User: This site on a bacterial DUF3768 domain-containing protein mixes acidic side chains with aromatic rings and prolines. A nanobody has to fit that uneven surface while paying the cost of stripping water from its charges.

The target sequence is: MIDDVERRATIARLNDHLRCTGEDGWILLSAGVAGLPIATKDAVISAIRHFADFNDDNDPHGEHDCALLTVGNIQIIWKIDYYPRDRSAEDADPADPSTIKRVMTIMLGEEY

The starting nanobody is: QVQLQESGGGLVQPGGSLRLSCAASGFPFNFLYSYWVRQAPEKGLEWVSTIRIGTGFTYYKDSVKGRFTVSRDNAKNTLYLQMNSLKPEDAAQYYCAAKILTKNTLKSYRGQGTQVTVSS

Structure prediction before any mutation:
């Protein structure tokens, strides 16, 4: 139980760090998001950086790994995916950043 | 309507194996991740394993690594938990759960569970 709670909290902290700071991972924009006017794109990035509405309904797993939000009239989805740094490694673990790469993708709801 | 139905539970001796199934309907297979949680009497829900459907990435609770394998069958829209080398502490009600984007809503769903009993 304690290990499970600590694991979830660690994963959430690592995901929040990438989302809020852009550090320790990659952020990719979909074609739709990349094509938005600069002011709108900035508003989208800012809204994602400040997102805090995780709850038991939308994030019961507790990883803070994806969410859906609206900026102006635009539906936005962001999600963080994990990729093993070594494809042959059997112990890749989202709670251990040395074993995986984090990639956050930001896309329009219609692209999903 | 999204629905998850677990099956494959049963009674097994220590060291035995079971394969649990989670039949899924009402959502696109490639847009989900799924996880297995379990609950023993007098305990809270305990996470067991996760599979990210799009990438196929899997990860496990430390105590089940090397014994449990989560997988998927795209043709049957079904997820599996292969449990080998079962121990008495693995006995629990096992639930399949999924995190799903449905139009304007991001929601999680959980089935009703299937019972795994390990008797010495």
């Amino acid at each position: 139980m304690i290990d499970d709670v600590e694991r979830r909290a660690t994963i959430a902290r690592l995901n929040d760090h990438l989302r809020c700071t852009g550090e320790d991972g990659w952020i990719l924009l979909s074609a739709g998001v990349a094509g938005l006017p600069i002011a709108t794109k900035d508003a989208v990035i800012s809204a994602i950086r400040h997102f805090a509405d995780f709850n038991d309904d939308n994030d019961p797993h507790g990883e803070h790994d994806c969410a859906l939000l609206t900026v102006g009239n635009i539906q936005i989805i962001w999600k963080i995916d994990y990729y093993p740094r070594d494809r042959s490694a059997e112990d890749a673990d989202p709670a251990d950043p040395s074993t995986i790469k984090r990639v956050m993708t930001i896309m329009l709801g219609e692209e999903y | 309507q999204v629905q998850l139905q677990e099956s494959g539970g049963g009674l097994v001796q220590p060291g035995g194996s079971l394969r649990l199934s989670c039949a899924a309907s009402g959502f696109p297979f490639n847009f989900l991740y799924s996880y297995w949680v379990r609950q023993a009497p007098e305990k809270g829900l305990e996470w067991v394993s996760t599979i990210r459907i799009g990438t196929g990435f899997t990860y496990y609770k430390d105590s089940v690594k090397g014994r449990f394998t989560v997988s998927r069958d795209n043709a049957k829209n079904t997820l599996y938990l292969q449990m080998n080398s079962l121990k008495p502490e693995d006995a629990a009600q096992y639930y399949c759960a999924a995190k799903i984007l449905t139009k304007n809503t991001l929601k999680s769903y959980r089935g009703q569970g299937t019972q795994v009993t390990v008797s010495s």

Model: Its three binding loops, CDR1 to CDR3, all meet the site, as does part of its framework. Numbering runs sequentially along each chain rather than by an antibody scheme. All structures and effects on binding here are computed estimates, untested by experiment.

User: Evaluate R52→G in the binder's CDR2, with the starting design as the baseline.

Model: It is predicted to underperform the baseline. Binder R52 forms salt bridges with target E63 and D65, hydrogen-bonds to the I80 backbone and rests against Y82. Glycine has no side chain to do this, which may explain the loss, though its pose is uncertain.

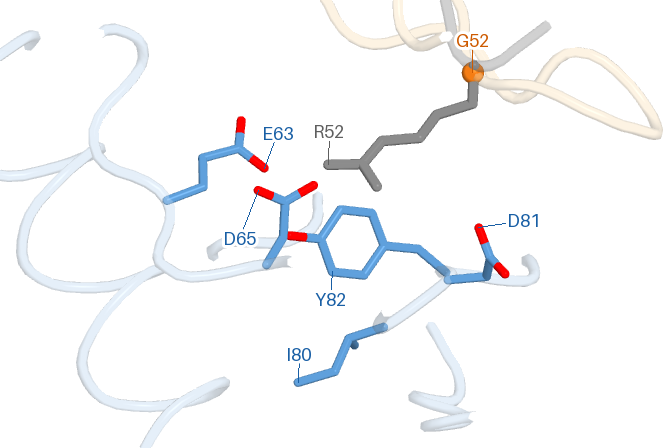
R52→G is overlaid on the earlier pose near target E63, D65, I80 and Y82, with the old side chain gray, the replacement orange and target residues blue. Dashes in these pictures mark polar contacts in a single prediction; a bond that most other predictions lack is treated as absent in the text.

User: Would you expect R52→D to destabilise the complex?

Model: Yes, the prediction is severe destabilisation. No reliable pose emerges, but in this baseline aspartate plausibly brings negative charge toward target E63 and D65 while removing their partner. R52 stays.

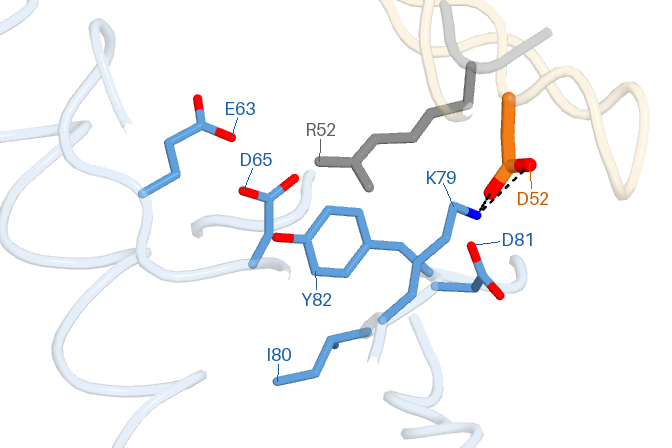
R52→D is shown with target E63, D65, K79 and D81.

User: What does Y33→K in CDR1 do to affinity?

Model: It raises predicted affinity. The tyrosine lies against target H61, whereas lysine forms salt bridges with target E63 and D65. A flexible, positive side chain appears to suit this acidic pair. The design with K33 becomes the baseline.

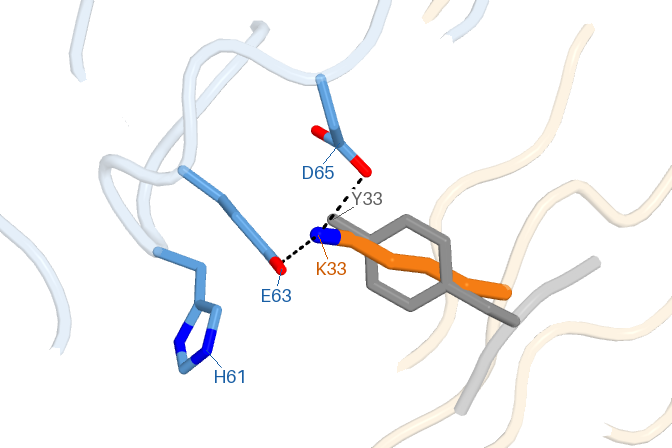
Y33→K is shown with target H61, E63 and D65.

User: Would the nanobody bind better or worse after Y59→I in CDR2?

Model: Far worse, according to the prediction. Binder Y59 hydrogen-bonds to target E63 and fits against E63, Y82 and P94. The variant cannot be placed reliably, but isoleucine lacks both the hydroxyl and the flat ring, and either could matter.

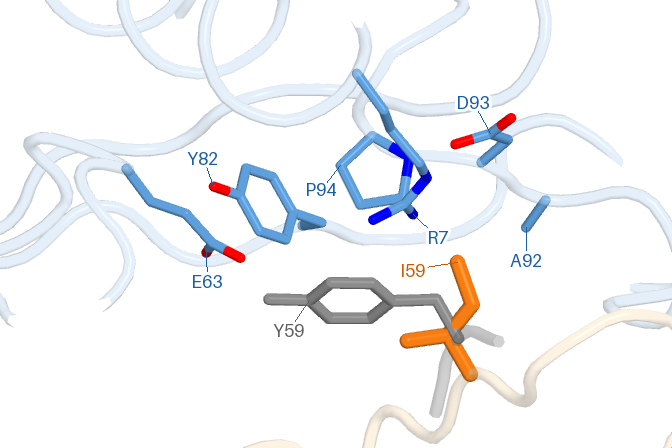
Y59→I appears beside target E63, Y82 and P94.

User: T55→I in CDR2 would impair recognition of the target. True?

Model: True, modelled recognition is badly impaired. Binder T55 sits against target D81 and Y83. Isoleucine is larger and has no hydroxyl, so it may be a poor neighbour for the aspartate, although there is no dependable pose to check.

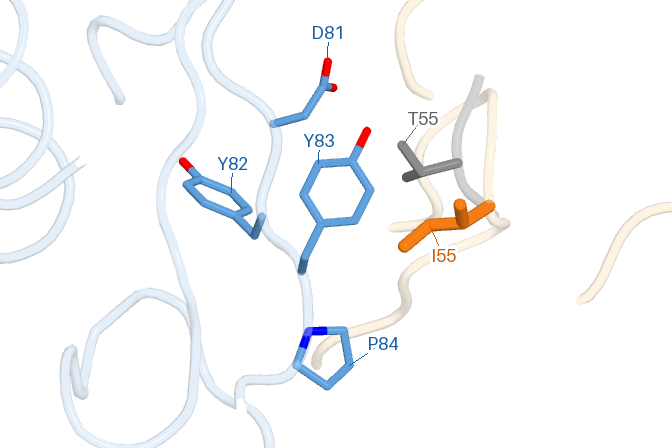
T55→I appears beside target D81 and Y83.

User: Describe how the design with L101→T in CDR3 binds compared with the baseline.

Model: It is expected to bind more weakly. Binder L101 covers a hydrophobic patch made of target L68, I77 and Y112. The shorter, more polar threonine probably covers it less well, but its placement is unresolved.

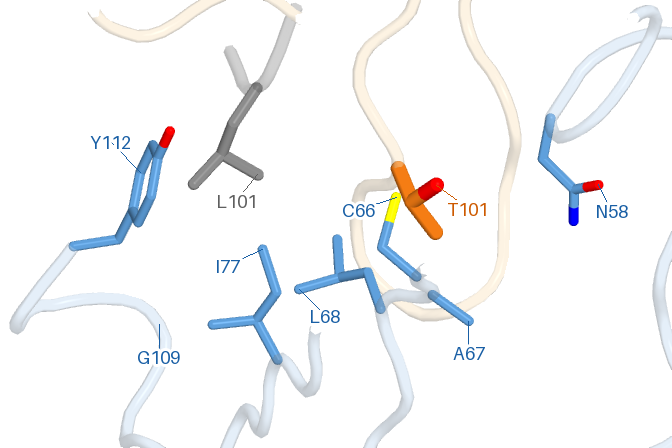
L101→T is overlaid on the earlier pose near target L68, I77 and Y112.

User: How does S108→F in CDR3 compare with the baseline?

Model: It probably underperforms. Binder S108 touches target P60 and shares a backbone hydrogen bond with D57. Phenylalanine reaches both P60 and H61, but that bond disappears, as does the packing of binder W47 on target H61 and binder Y59 on target E63. The ring seems to gain its contact at its neighbours' expense.

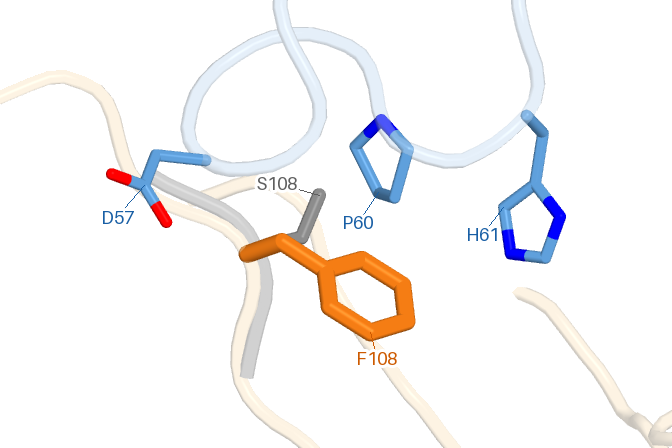
S108→F is shown with target D57, P60 and H61.

User: Would K99→N in CDR3 destabilise the complex?

Model: No, predicted stability stays about the same. Binder K99 makes salt bridges with target D59 and D65, hydrogen-bonds to the N58 backbone and touches C66. Asparagine only grazes target N58 and P60. Losing so much at no apparent cost suggests that lysine's interactions barely repay its removal from water. The baseline keeps K99.

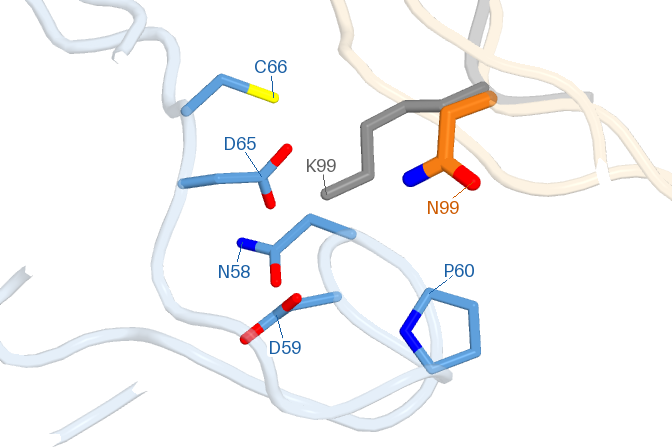
K99→N is shown with target N58, D59, P60 and D65.

User: What happens to affinity with F57→W in CDR2?

Model: Computed affinity falls sharply. Binder F57 nestles among target Y82, P84, A92, P94 and I100. Tryptophan may be too large for this mostly nonpolar pocket, though the design yields no trustworthy pose to show it.

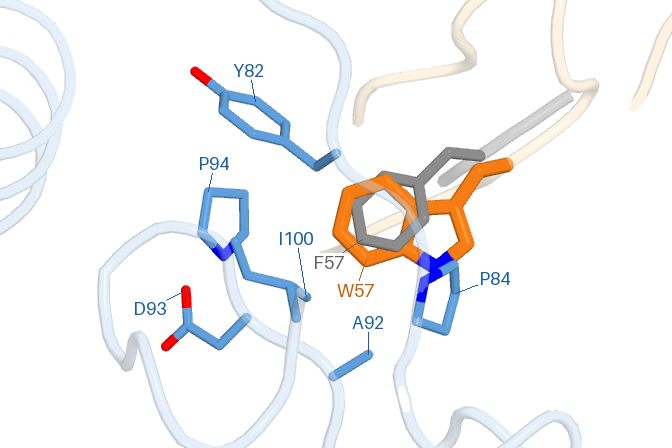
F57→W appears among target Y82, P84, A92, P94 and I100.

User: Is binding better or worse with T55→Y and F57→I together?

Model: Worse, in the prediction. Tyrosine adds bulk where threonine meets target D81 and Y83, while isoleucine removes the ring from the pocket around target Y82 and P94. Either could hurt, and the new contacts are uncertain, so neither can be singled out.

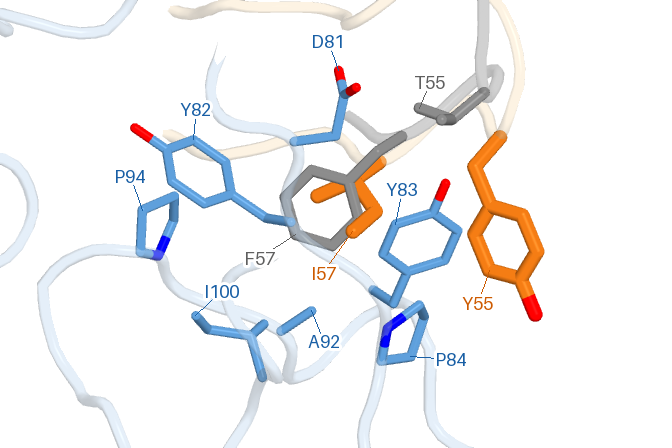
T55→Y and F57→I are shown with target D81, Y82, Y83 and P94.

User: K33→R would impair recognition. True?

Model: True, and the predicted loss is large. Binder K33 pairs with target E63 and D65, and arginine keeps the positive charge, so charge alone seems insufficient. Its broader tip may fit poorly, but without a settled pose the cause remains open.

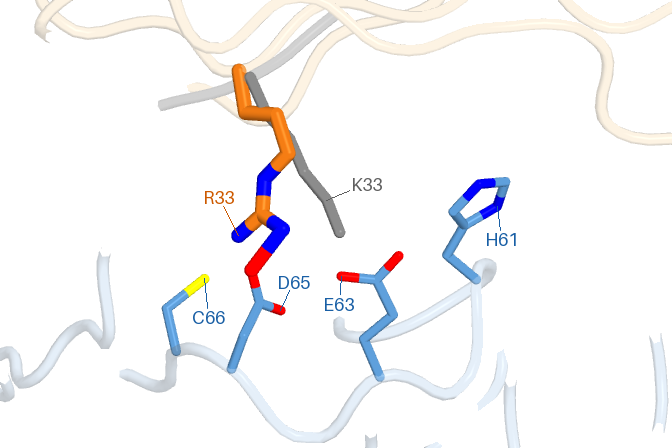
K33→R is shown with target H61, E63 and D65.

User: Describe how the K99→L design binds relative to the baseline.

Model: It is predicted to bind much more tightly. Leucine simply rests against target N58, giving up lysine's hydrogen bond and its salt bridges to D59 and D65. Target R7 also loses a salt bridge with binder D62 and an unfavourable closeness to binder K65.

These contacts do not explain the gain by themselves. Since asparagine only matches lysine, the position may favour a nonpolar side chain that fills space and sheds water cheaply. L99 joins K33 in the baseline.

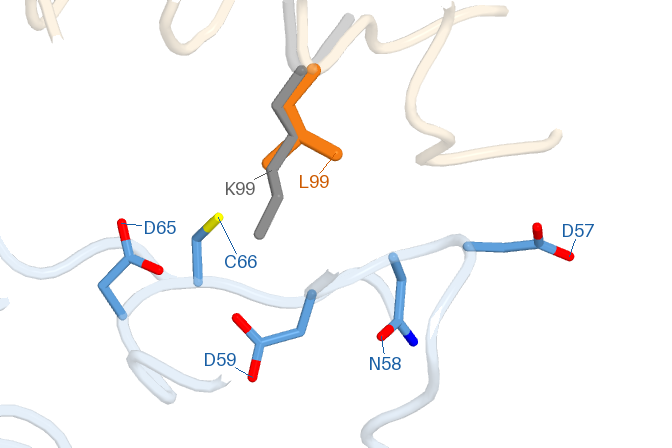
K99→L appears beside target N58, D59 and D65.

User: What do R52→D and S108→T together do to affinity?

Model: They raise predicted affinity. In this baseline, binder R52 bridges to target D65 and D81 and bonds to the I80 backbone. Aspartate instead pairs with target K79, although it lies near the like-charged D81. Binder T108 keeps serine's contacts with target D57 and P60 and adds a hydrogen bond to the D57 backbone. Meanwhile, binder L32 shifts from target C66 to K79, and binder F31 loses its backbone bond to target Y112.

R52→D alone fares very poorly in the starting design, so context seems to matter, perhaps because binder K33 now serves target D65. Neither replacement can take sole credit, and both enter the baseline.

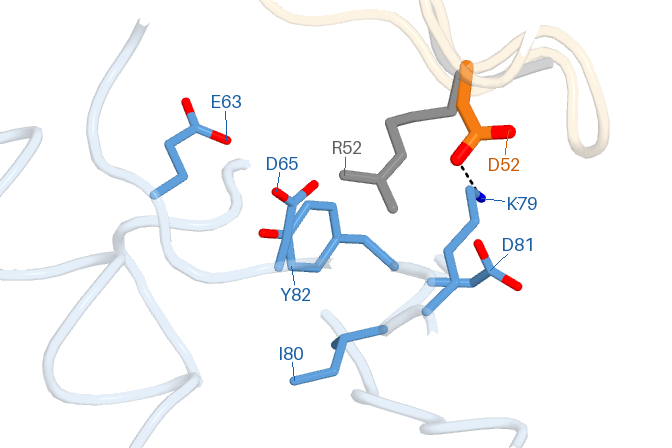
R52→D is shown with target D65, K79, I80 and D81.

User: Would binding be better or worse after L32→V in CDR1?

Model: Much worse, as modelled. Binder L32 spans target K79 and Y112, whereas the shorter valine reaches only Y112. Binder Y35 also loses target P60, and new contacts from binder F31 and L99 apparently fail to compensate. Leucine's reach may help support the K79 salt bridge.

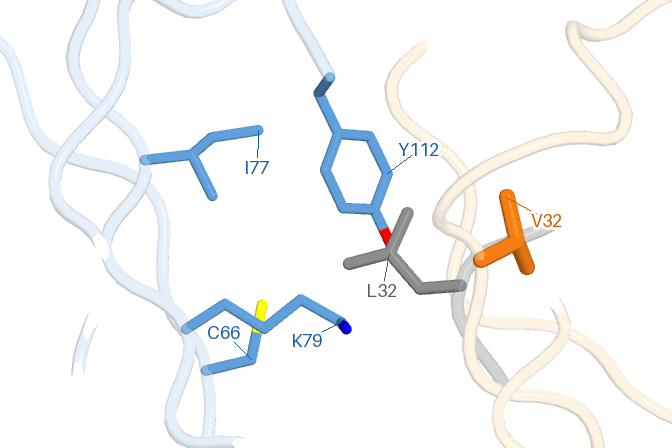
L32→V appears beside target K79 and Y112.

User: T105→K in CDR3 would impair recognition. True?

Model: Not true; predicted recognition holds steady. Both side chains only brush target L68, while binder L106 trades target L68 for C66. The position looks peripheral, and the baseline keeps T105.

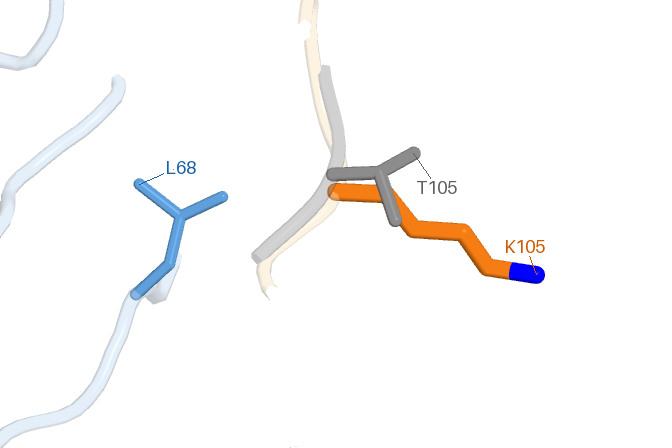
T105→K is shown with target L68.

User: Describe how the design with N30→K in CDR1 binds.

Model: It is expected to bind about as well as the baseline. Asparagine hardly meets target Y112, while lysine lies against it and hydrogen-bonds to its backbone. Binder K33 also gains packing against target D65. The added contacts bring no clear benefit, so N30 stays.

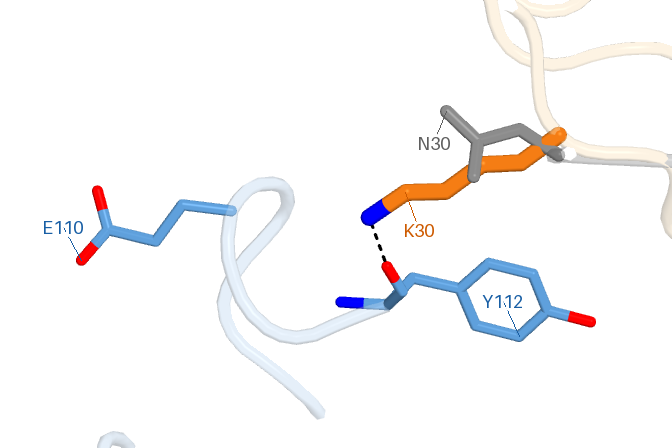
N30→K is shown with target E110 and Y112.

User: Evaluate Y35→N in CDR1 combined with T55→R.

Model: The pair is predicted to fall far below the baseline. Binder Y35 covers target P60 and H61; asparagine keeps H61 and hydrogen-bonds to it, but loses P60. Arginine retains threonine's contacts with target D81 and Y83 and adds a hydrogen bond to Y83. Binder K33 gains a salt bridge to target E63, while binder F57 loses target I100. Lost packing may outweigh the new polar bonds, but the two replacements' effects cannot be separated.

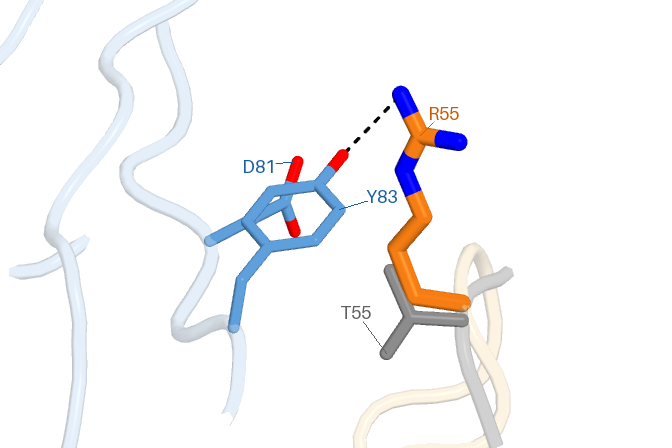
T55→R appears beside target D81 and Y83.

User: Would you expect S34→E in CDR1 with G54→S in CDR2 to destabilise the complex?

Model: No, computed stability is about unchanged. Binder position 34 has no consistent target contact with either side chain. Binder S54 adds a hydrogen bond to target K79 where glycine makes no lasting contact, and binder L106 picks up target C66. The new bond may merely replace one to water. Neither replacement is kept.

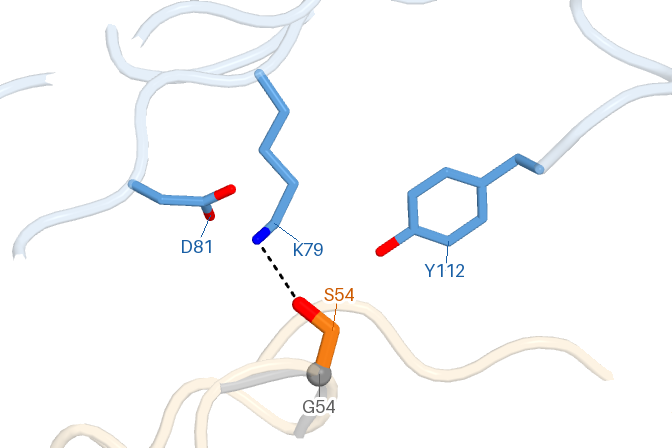
G54→S is shown with target K79, D81 and Y112.

User: Which design comes out best overall?

Model: The one carrying Y33→K, R52→D, K99→L and S108→T. It is predicted to bind far better than the starting nanobody, with a confidently modelled interface.

Its sequence is: QVQLQESGGGLVQPGGSLRLSCAASGFPFNFLKSYWVRQAPEKGLEWVSTIDIGTGFTYYKDSVKGRFTVSRDNAKNTLYLQMNSLKPEDAAQYYCAALILTKNTLKTYRGQGTQVTVSS

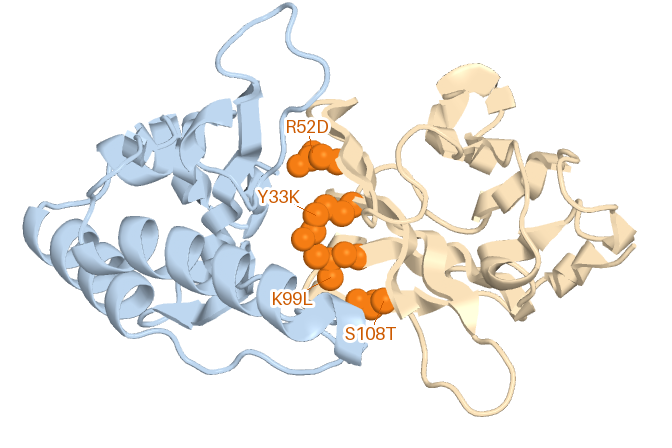
The whole final complex has the target in pale blue and the binder in pale orange, with side chains that differ from the start as orange spheres.

User: What does this target want from a binder?

Model: The predictions favour close packing with a few well-placed charges. On the binder, they favour phenylalanine at 57 for the pocket around target Y82 and P94, tyrosine at 59 for target E63, and a small threonine at 55 beside target D81 and Y83. Leucine suits binder positions 32, 99 and 101, which meet target K79, N58 and L68 respectively. Lysine at 33 pairs with target D65. With K33 and L99 present, binder D52 and T108 are favoured as a pair, engaging target K79 and the D57 backbone.

The predictions disfavour shortening binder L32 or L101, removing the ring of Y59, enlarging T55 or F57, and placing arginine at 33 or phenylalanine at 108. They also disfavour swapping R52 for glycine or aspartate in the starting context. Extra polar contacts do not reliably help: even on this acidic surface, the largest predicted gain comes from trading a salt-bridged lysine for leucine.